# Binding a backbone edge on a PRC-barrel protein

The site on this PRC-barrel domain-containing protein from Actinomycetes offers a binder little to grip: a run of glycine, alanine and valine, flanked by aspartates and arginines. A partner has to satisfy exposed backbone groups and cover small side chains while accommodating both kinds of charge. All structures and outcomes here are model predictions, and experiments might disagree.

Target sequence: MSILVQDLNQWKSAPVLDVSDAKIGTLASVYVDAATDEWLFAAVETGVVGFKKAVLVPLDGAAVGRHDIRVAFSKETVKAAPSFGTDEELGPDDEPRIYVHYGMEYSPADTPSGRRLARR

Starting 90-residue minibinder: MKSDKEIREEIIEQAKSLNERDLKNLLRHLSYILKRFKKYGEEEEEEEEDYPFYFISSKNILYFPIKNAKLIEEILKEAEKLYEKKKKQQ

The two are predicted to dock like this:
């Protein structure tokens, strides 16, 4: 039985750890491929009270456990990624910037919305 | 009900299809979890808890129902062999 996005709601606020076990932040949401529902990014809440931000980190190579999410990227790489407000949705111009940051190929969306990513 | 042997065999069979990068990431996760098992056994009287996890490889999501330190030690040993073999093929 595969893990479902609904199961990830039980992991909200779970610590997200980098490749060296350093805490990046806490899980806010998951972004999937809008056409396939494939898991692509975790949205990680970072920062201090009053100045919280969200950053996306790829889930490629990640382990999702009982009490934490451990990704395959360094905290330094993730902190340098484009960030947005915790109450903001990812904008269409943000998608290619995030892909470029992580060295991922971005192509025009072949979905009706023009978006490759959807928040779950 | 699956035995530890059956779980190990299924996991290793799935790991054989992983590329070098996926295996490297998997080894890091297995090593981390083994370290957690050993640290709890040394410092605390509390019993070992299982540590099941999902691994998101480049192609698919794999499930690792890790129940104890012995199981993960055995899997890690075999996965290290697979990784070294993949490196030599590069």
């Amino acid at each position: 039985m595969s893990i479902l996005v609904q199961d990830l709601n039980q992991w909200k606020s779970a610590p997200v750890l980098d490749v060296s076990d350093a805490k990046i932040g806490t899980l806010a949401s998951v972004y999937v491929d809008a056409a396939t529902d494939e898991w692509l990014f975790a949205a990680v809440e970072t920062g201090v009270v009053g100045f919280k931000k969200a950053v996306l980190v790829p889930l490629d190579g990640a382990a999702v456990g009982r009490h934490d999410i451990r990704v395959a990227f360094s905290k330094e790489t993730v902190k340098a990624a484009p960030s947005f407000g915790t109450d903001e949705e990812l904008g269409p111009d943000d998608e290619p910037r995030i892909y470029v940051h992580y060295g991922m190929e971005y192509s025009p969306a072949d979905t009706p919305s023009g978006r490759r990513l959807a928040r779950r | 009900m699956k035995s530890d042997k059956e779980i190990r065999e299924e996991i290793i069979e799935q790991a054989k299809s992983l590329n070098e990068r996926d295996l490297k990431n998997l080894l890091r996760h297995l090593s981390y979890i083994l370290k957690r098992f050993k640290k709890y056994g040394e410092e605390e009287e509390e019993e070992e808890e299982d540590y099941p996890f999902y691994f998101i490889s480049s192609k698919n999501i794999l499930y690792f129902p890790i129940k104890n330190a012995k199981l993960i030690e055995e899997i890690l040993k075999e996965a290290e062999k697979l990784y070294e073999k993949k490196k030599k093929q590069q």

The binder's first strand pairs with target Gly61 to Val64, while its second helix lies alongside, reaching target Val19, Asp60 and Arg70. Each trial modifies the current lead, initially this design.

## Trial 1

Tyrosine 32 to serine with phenylalanine 53 to leucine is predicted to bind worse. Tyr32 rests against target Asp21 and Arg70; serine keeps only a hydrogen bond to Asp21. Leu53 gives up the ring's contact with target Ala63, and binder Asp50 loses its salt bridge to target Arg66.

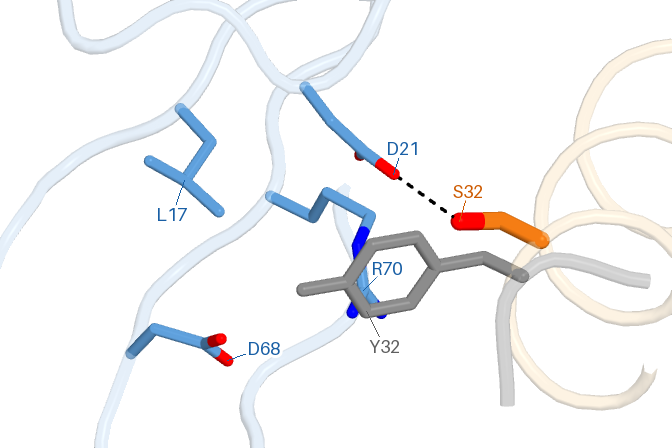
Tyrosine 32 to serine near target Asp21 and Arg70, with the old side chain gray, the new orange and target residues blue. These views use one predicted model apiece and draw its polar contacts as dashes; a bond that most other predictions lack is treated as absent in the text.

## Trial 2

For arginine 36 to alanine with phenylalanine 55 to leucine, predicted binding deteriorates sharply. Arg36 only grazes the target, but Phe55 covers target Gly61, which leucine hardly reaches. Binder Phe53 also leaves target Ala63. A flat ring plausibly suits a surface with no side chain.

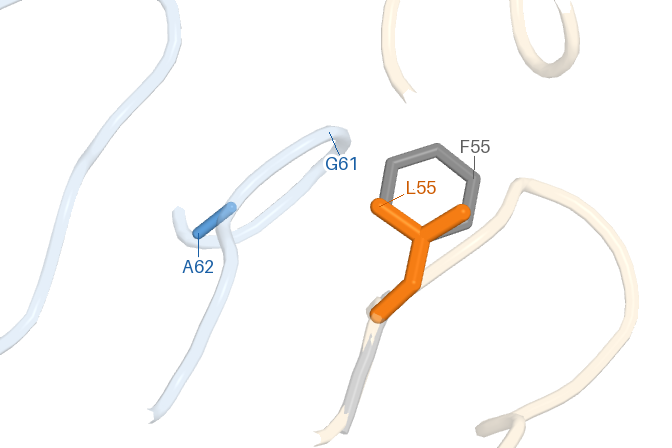
Phenylalanine 55 to leucine beside target Gly61 and Ala62.

## Trial 3

Here histidine 29 to phenylalanine and glutamate 49 to methionine are examined. Predicted binding is greatly diminished, with no reliable pose. Glu49 has no stable contact, whereas His29 hydrogen-bonds to the target's Gly61 backbone and Arg70. Phenylalanine's ring can make neither bond.

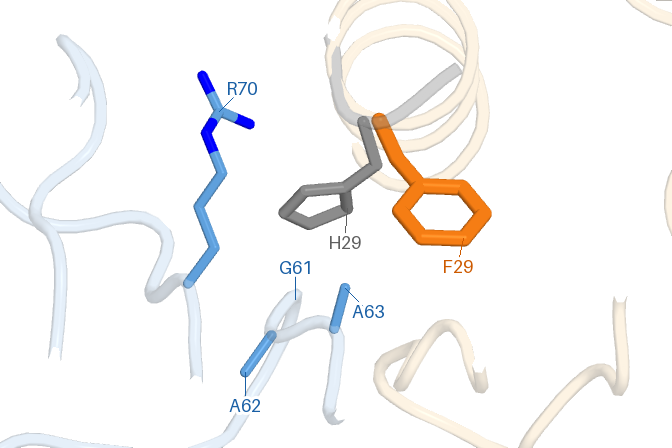
Histidine 29 to phenylalanine, overlaid on the earlier pose, near target Gly61 and Arg70.

## Trial 4

Arginine 36 to glutamate with phenylalanine 53 to tyrosine comes out worse in the prediction. Glu36 finds no lasting partner, and the ring at 53 moves from target Ala63 to Gly65. Binder Tyr51 now leans on target Arg66, but its hydrogen bond to target Asp68 and the Asp50 salt bridge are gone.

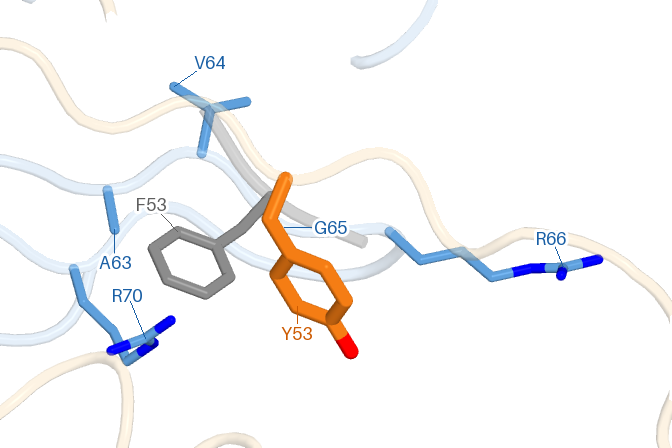
Phenylalanine 53 to tyrosine near target Ala63, Gly65 and Arg66.

## Trial 5

With histidine 29 to leucine and phenylalanine 53 to tyrosine, modelled binding falls steeply and the binder cannot be placed confidently. Tyr53 still allowed a pose in trial 4, so suspicion falls on leucine, which lacks histidine's hydrogen-bonding nitrogens.

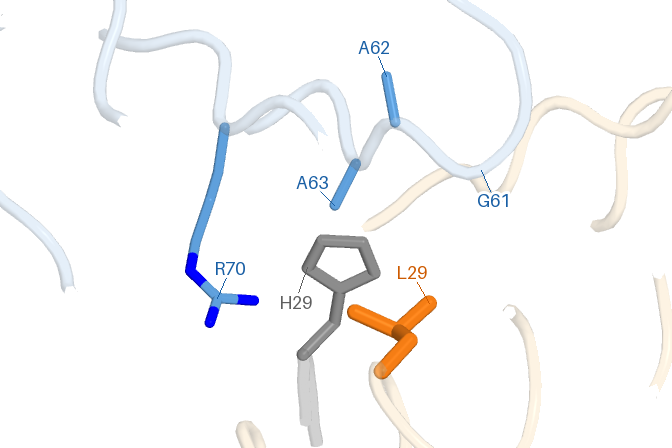
Histidine 29 to leucine beside target Gly61 to Ala63 and Arg70.

## Trial 6

Next come asparagine 25 to tyrosine and histidine 29 to tyrosine. Predicted binding is much weaker, without a trustworthy pose. Both original residues sit against target Gly61, where two larger rings may not fit, and a tyrosine hydroxyl is unlikely to reproduce histidine's bonding geometry.

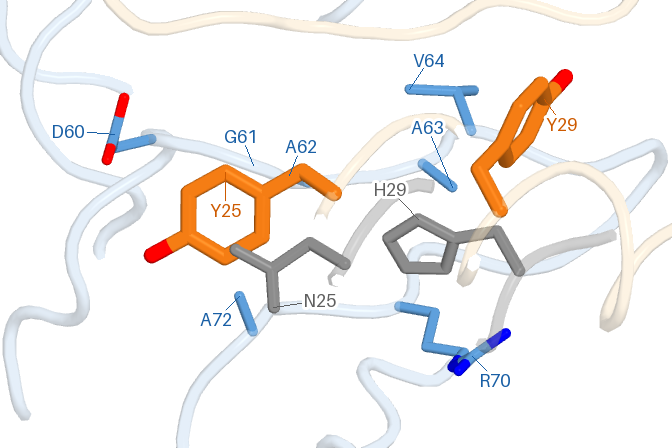
The tyrosine replacements at 25 and 29 near target Gly61, Ala63 and Arg70.

## Trial 7

Arginine 21 to phenylalanine with proline 52 to aspartate is predicted to bind better. Binder Arg21 forms a salt bridge with target Asp60; phenylalanine instead lies against Asp60 and Ala72. Burying surface may be worth more than an exposed ion pair. Asp52, like the proline, only brushes the target, though its share cannot be separated. Both replacements enter the current lead.

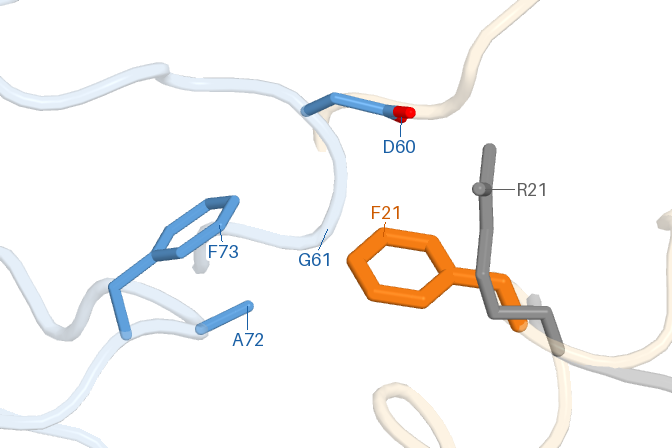
Arginine 21 to phenylalanine near target Asp60, Ala72 and Phe73.

## Trial 8

For isoleucine 56 to leucine with asparagine 60 to methionine, computed binding deteriorates, and the pose changes. Ile56 touches target Leu59 and pairs through its backbone with Gly61 and Ala62. Leu56 contacts target Trp39 and Ala62 without that pairing, while binder Met60 finds target Val5. Isoleucine's beta branch may help hold the strand extended.

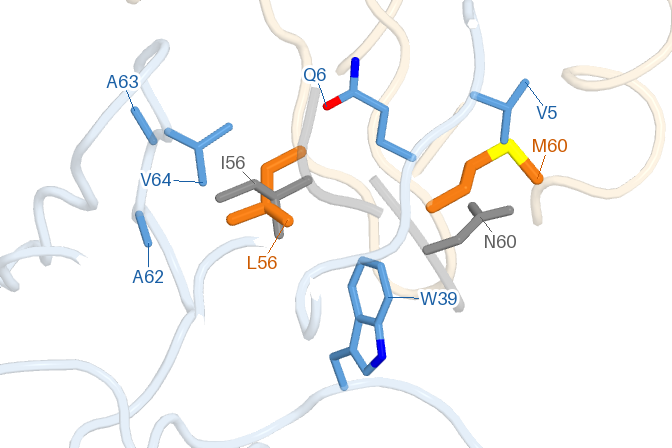
Isoleucine 56 to leucine and asparagine 60 to methionine near target Val5, Trp39 and Ala62, with the old binder overlaid on the new pose.

## Trial 9

Here histidine 29 to aspartate and serine 58 to lysine are examined. Predicted binding drops heavily, leaving no dependable pose. In the current lead, His29 bonds to the backbone of both target Gly61 and Ala63. Aspartate might attract target Arg70, but it is shorter and cannot donate a hydrogen bond.

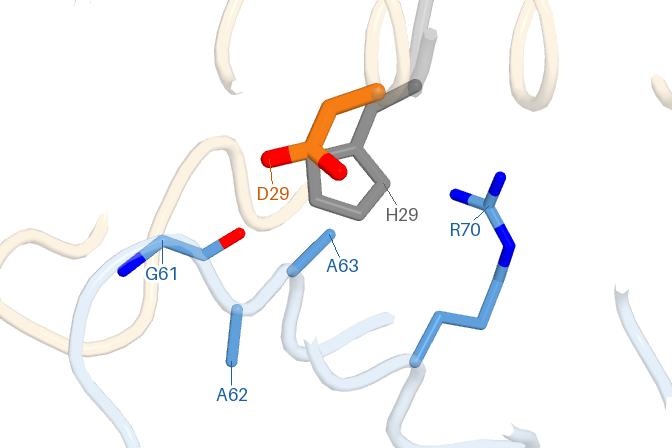
Histidine 29 to aspartate, overlaid on the earlier pose, near target Gly61, Ala63 and Arg70.

## Trial 10

Serine 57 to lysine with serine 58 to histidine is far worse by prediction. Locally little changes: position 57 still skims target Asp60, and the backbone at 58 still bonds to it. Farther away, binder Arg28 loses its hydrogen bond to target Val19. The contacts do not readily explain so large a loss.

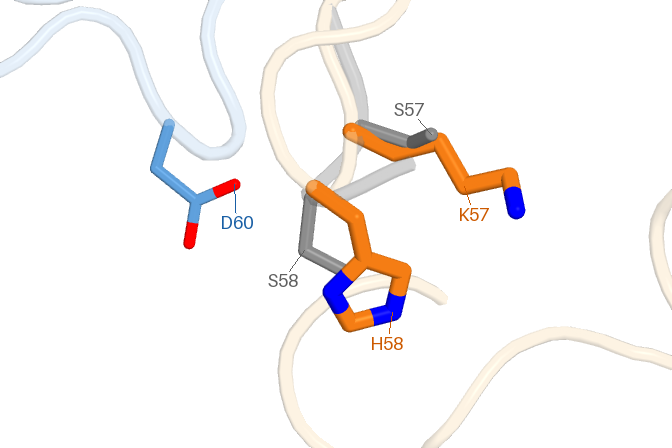
The replacements of serines 57 and 58 beside target Asp60.

## Trial 11

With arginine 28 to aspartate and isoleucine 61 to tyrosine, expected binding declines severely. Arg28 donates hydrogen bonds to the target backbone at Val19 and Val71, which aspartate cannot do. Binder Tyr61 shifts from target Leu4 to Met1 and Ile3, and binder His29 loses its backbone partners, suggesting a wider disturbance.

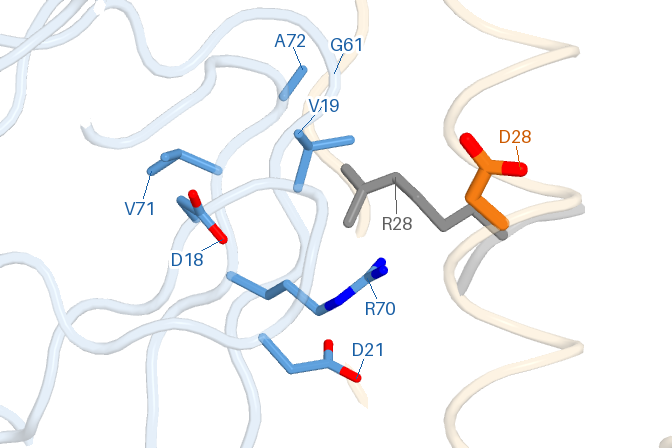
Arginine 28 to aspartate near target Val19, Arg70 and Val71.

## Trial 12

Now phenylalanine 21 to arginine is combined with arginine 28 to glutamate, and predicted binding is diminished. The salt bridge to target Asp60 returns at the expense of the ring's packing. Glu28 makes only glancing contact with target Val19 and Arg70. Arginine's backbone bonds seem to matter more than its unfavorable charge beside Arg70.

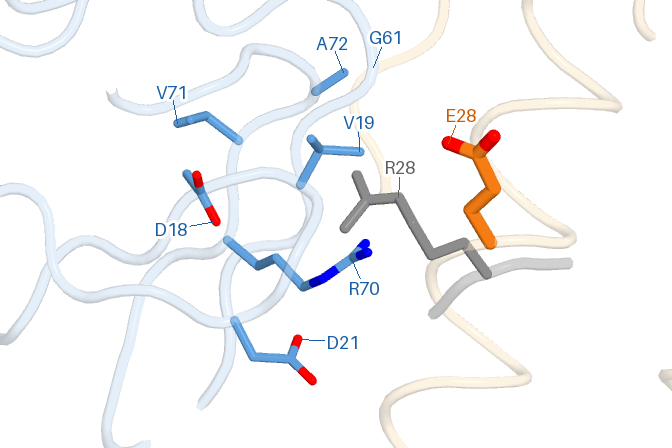
Arginine 28 to glutamate near target Val19, Arg70 and Val71.

## Trial 13

Phenylalanine 53 to isoleucine with serine 58 to lysine is computed to bind worse. Lys58 preserves the backbone bond to target Asp60, but isoleucine only skims the Ala63 surface that the ring covered. The pose survives Lys58, pointing to Asp29 as the larger problem in trial 9.

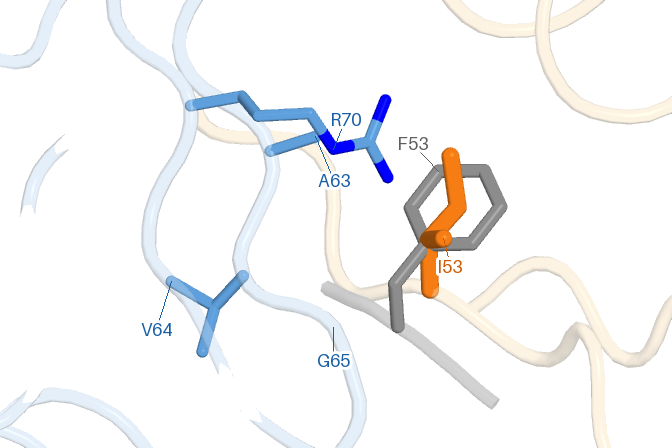
Phenylalanine 53 to isoleucine near target Ala63 to Gly65.

## Trial 14

For histidine 29 to aspartate with phenylalanine 55 to tryptophan, predicted binding deteriorates greatly, and no convincing pose emerges. Tryptophan could crowd target Gly61, but Asp29 has already accompanied this outcome with a different partner, so the larger ring cannot be judged.

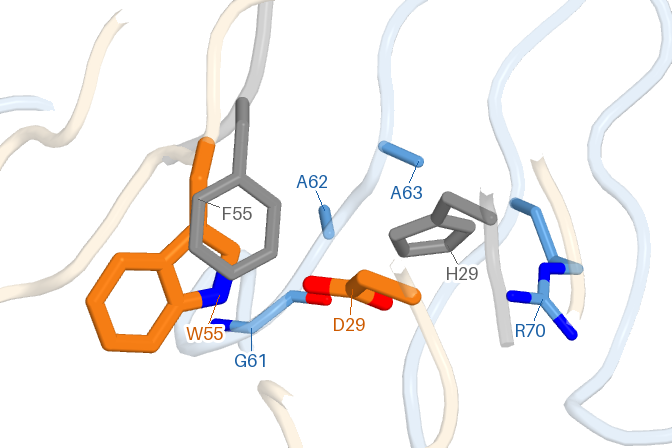
Histidine 29 to aspartate and phenylalanine 55 to tryptophan near target Gly61 to Ala63 and Arg70.

## Trial 15

Here aspartate 22 to glutamate and isoleucine 61 to valine are examined. Predicted binding is enhanced. Glu22 still faces the like charge of target Asp60, but its longer chain now packs against that residue. Binder Val61 keeps contact with target Leu4, and binder Ile56 gains target Val64, although Tyr32 leaves target Asp21. Either replacement could be responsible, and both join the current lead.

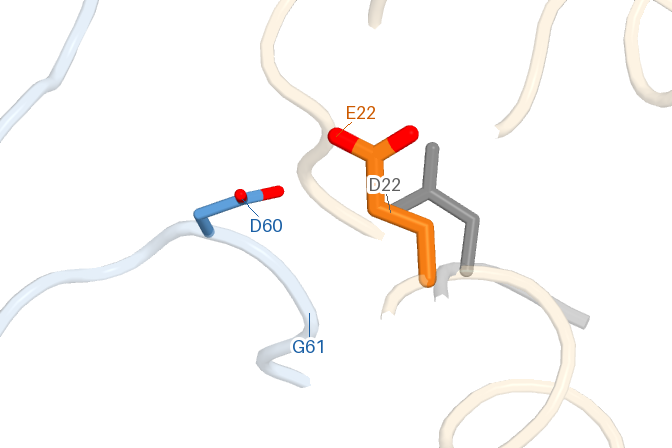
Aspartate 22 to glutamate beside target Asp60 and Gly61.

## Trial 16

Tyrosine 32 to valine with lysine 38 to arginine is predicted to be worse. Valine still meets target Arg70, and neither residue at 38 engages the target steadily. The contacts leave this loss unexplained.

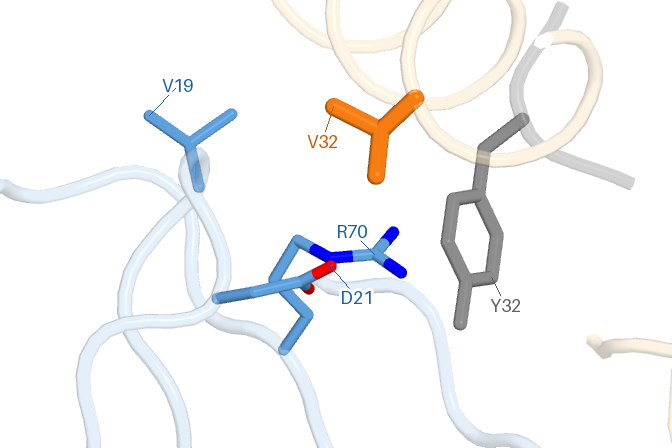
Tyrosine 32 to valine near target Asp21 and Arg70.

## Trial 17

With tyrosine 32 to valine and phenylalanine 53 to isoleucine, modelled binding weakens. Val32 retains target Arg70, but Ile53 again sits loosely over target Ala63, probably lacking the ring's breadth. Binder Arg36 also approaches the like-charged Arg70.

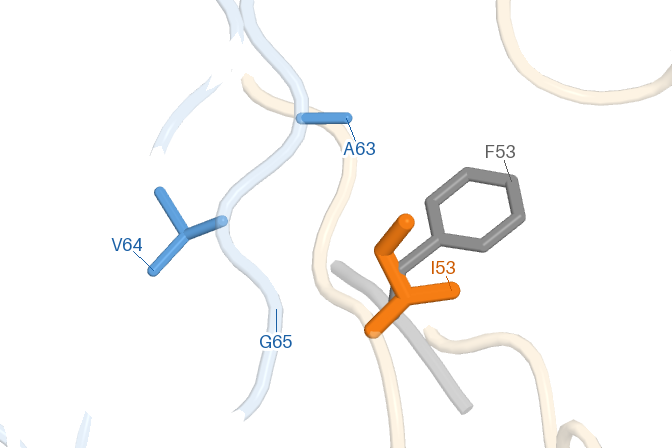
Phenylalanine 53 to isoleucine beside target Ala63, Val64 and Gly65.

## Trial 18

Here tyrosine 32 to valine accompanies isoleucine 33 to glutamine. Predicted binding is essentially unaffected, and the current lead stays. Val32 rests on target Arg70, which Gln33 now lightly touches. Either valine is tolerated and its earlier partners caused those losses, or glutamine compensates for it.

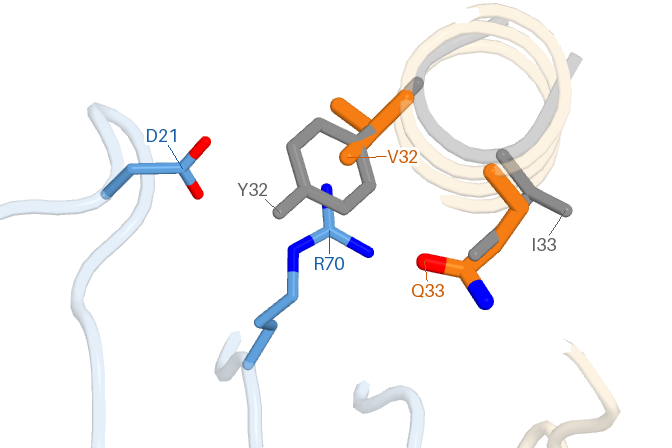
Tyrosine 32 to valine and isoleucine 33 to glutamine near target Asp21 and Arg70.

## The best design and what the target wants

The best design comes from trial 15 and carries Phe21, Glu22, Asp52 and Val61. It is predicted to bind better than the start, with a confidently modelled interface.

Final sequence: MKSDKEIREEIIEQAKSLNEFELKNLLRHLSYILKRFKKYGEEEEEEEEDYDFYFISSKNVLYFPIKNAKLIEEILKEAEKLYEKKKKQQ

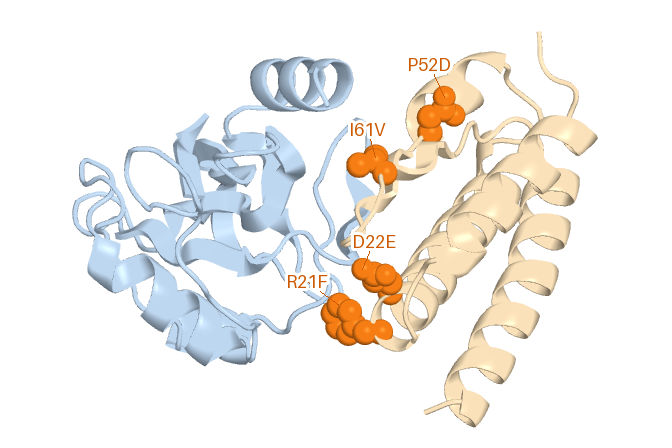
The final complex, target pale blue and binder pale orange, with side chains that differ from the start as orange spheres.

Because replacements came in pairs, preferences at single positions are inferences. The predictions most clearly favor binder side chains that hydrogen-bond to the target's backbone: His29 at Gly61 and Ala63, and Arg28 at Val19 and Val71. Every variant lacking His29 loses a reliable pose, and acids at 28 fare poorly despite the nearby target Arg70.

They also favor a binder strand paired through Tyr54 and Ile56, with Phe53 and Phe55 covering target Ala63 and Gly61. Aliphatic substitutes for these rings, or a hydroxyl added at 53, are best avoided, as is enlarging both serines at 57 and 58.

At the rim, the models prefer packing to simple charge matching: binder Phe21 over target Asp60 and Ala72, Glu22 against Asp60, and a compact hydrophobic residue at binder position 61 against target Leu4.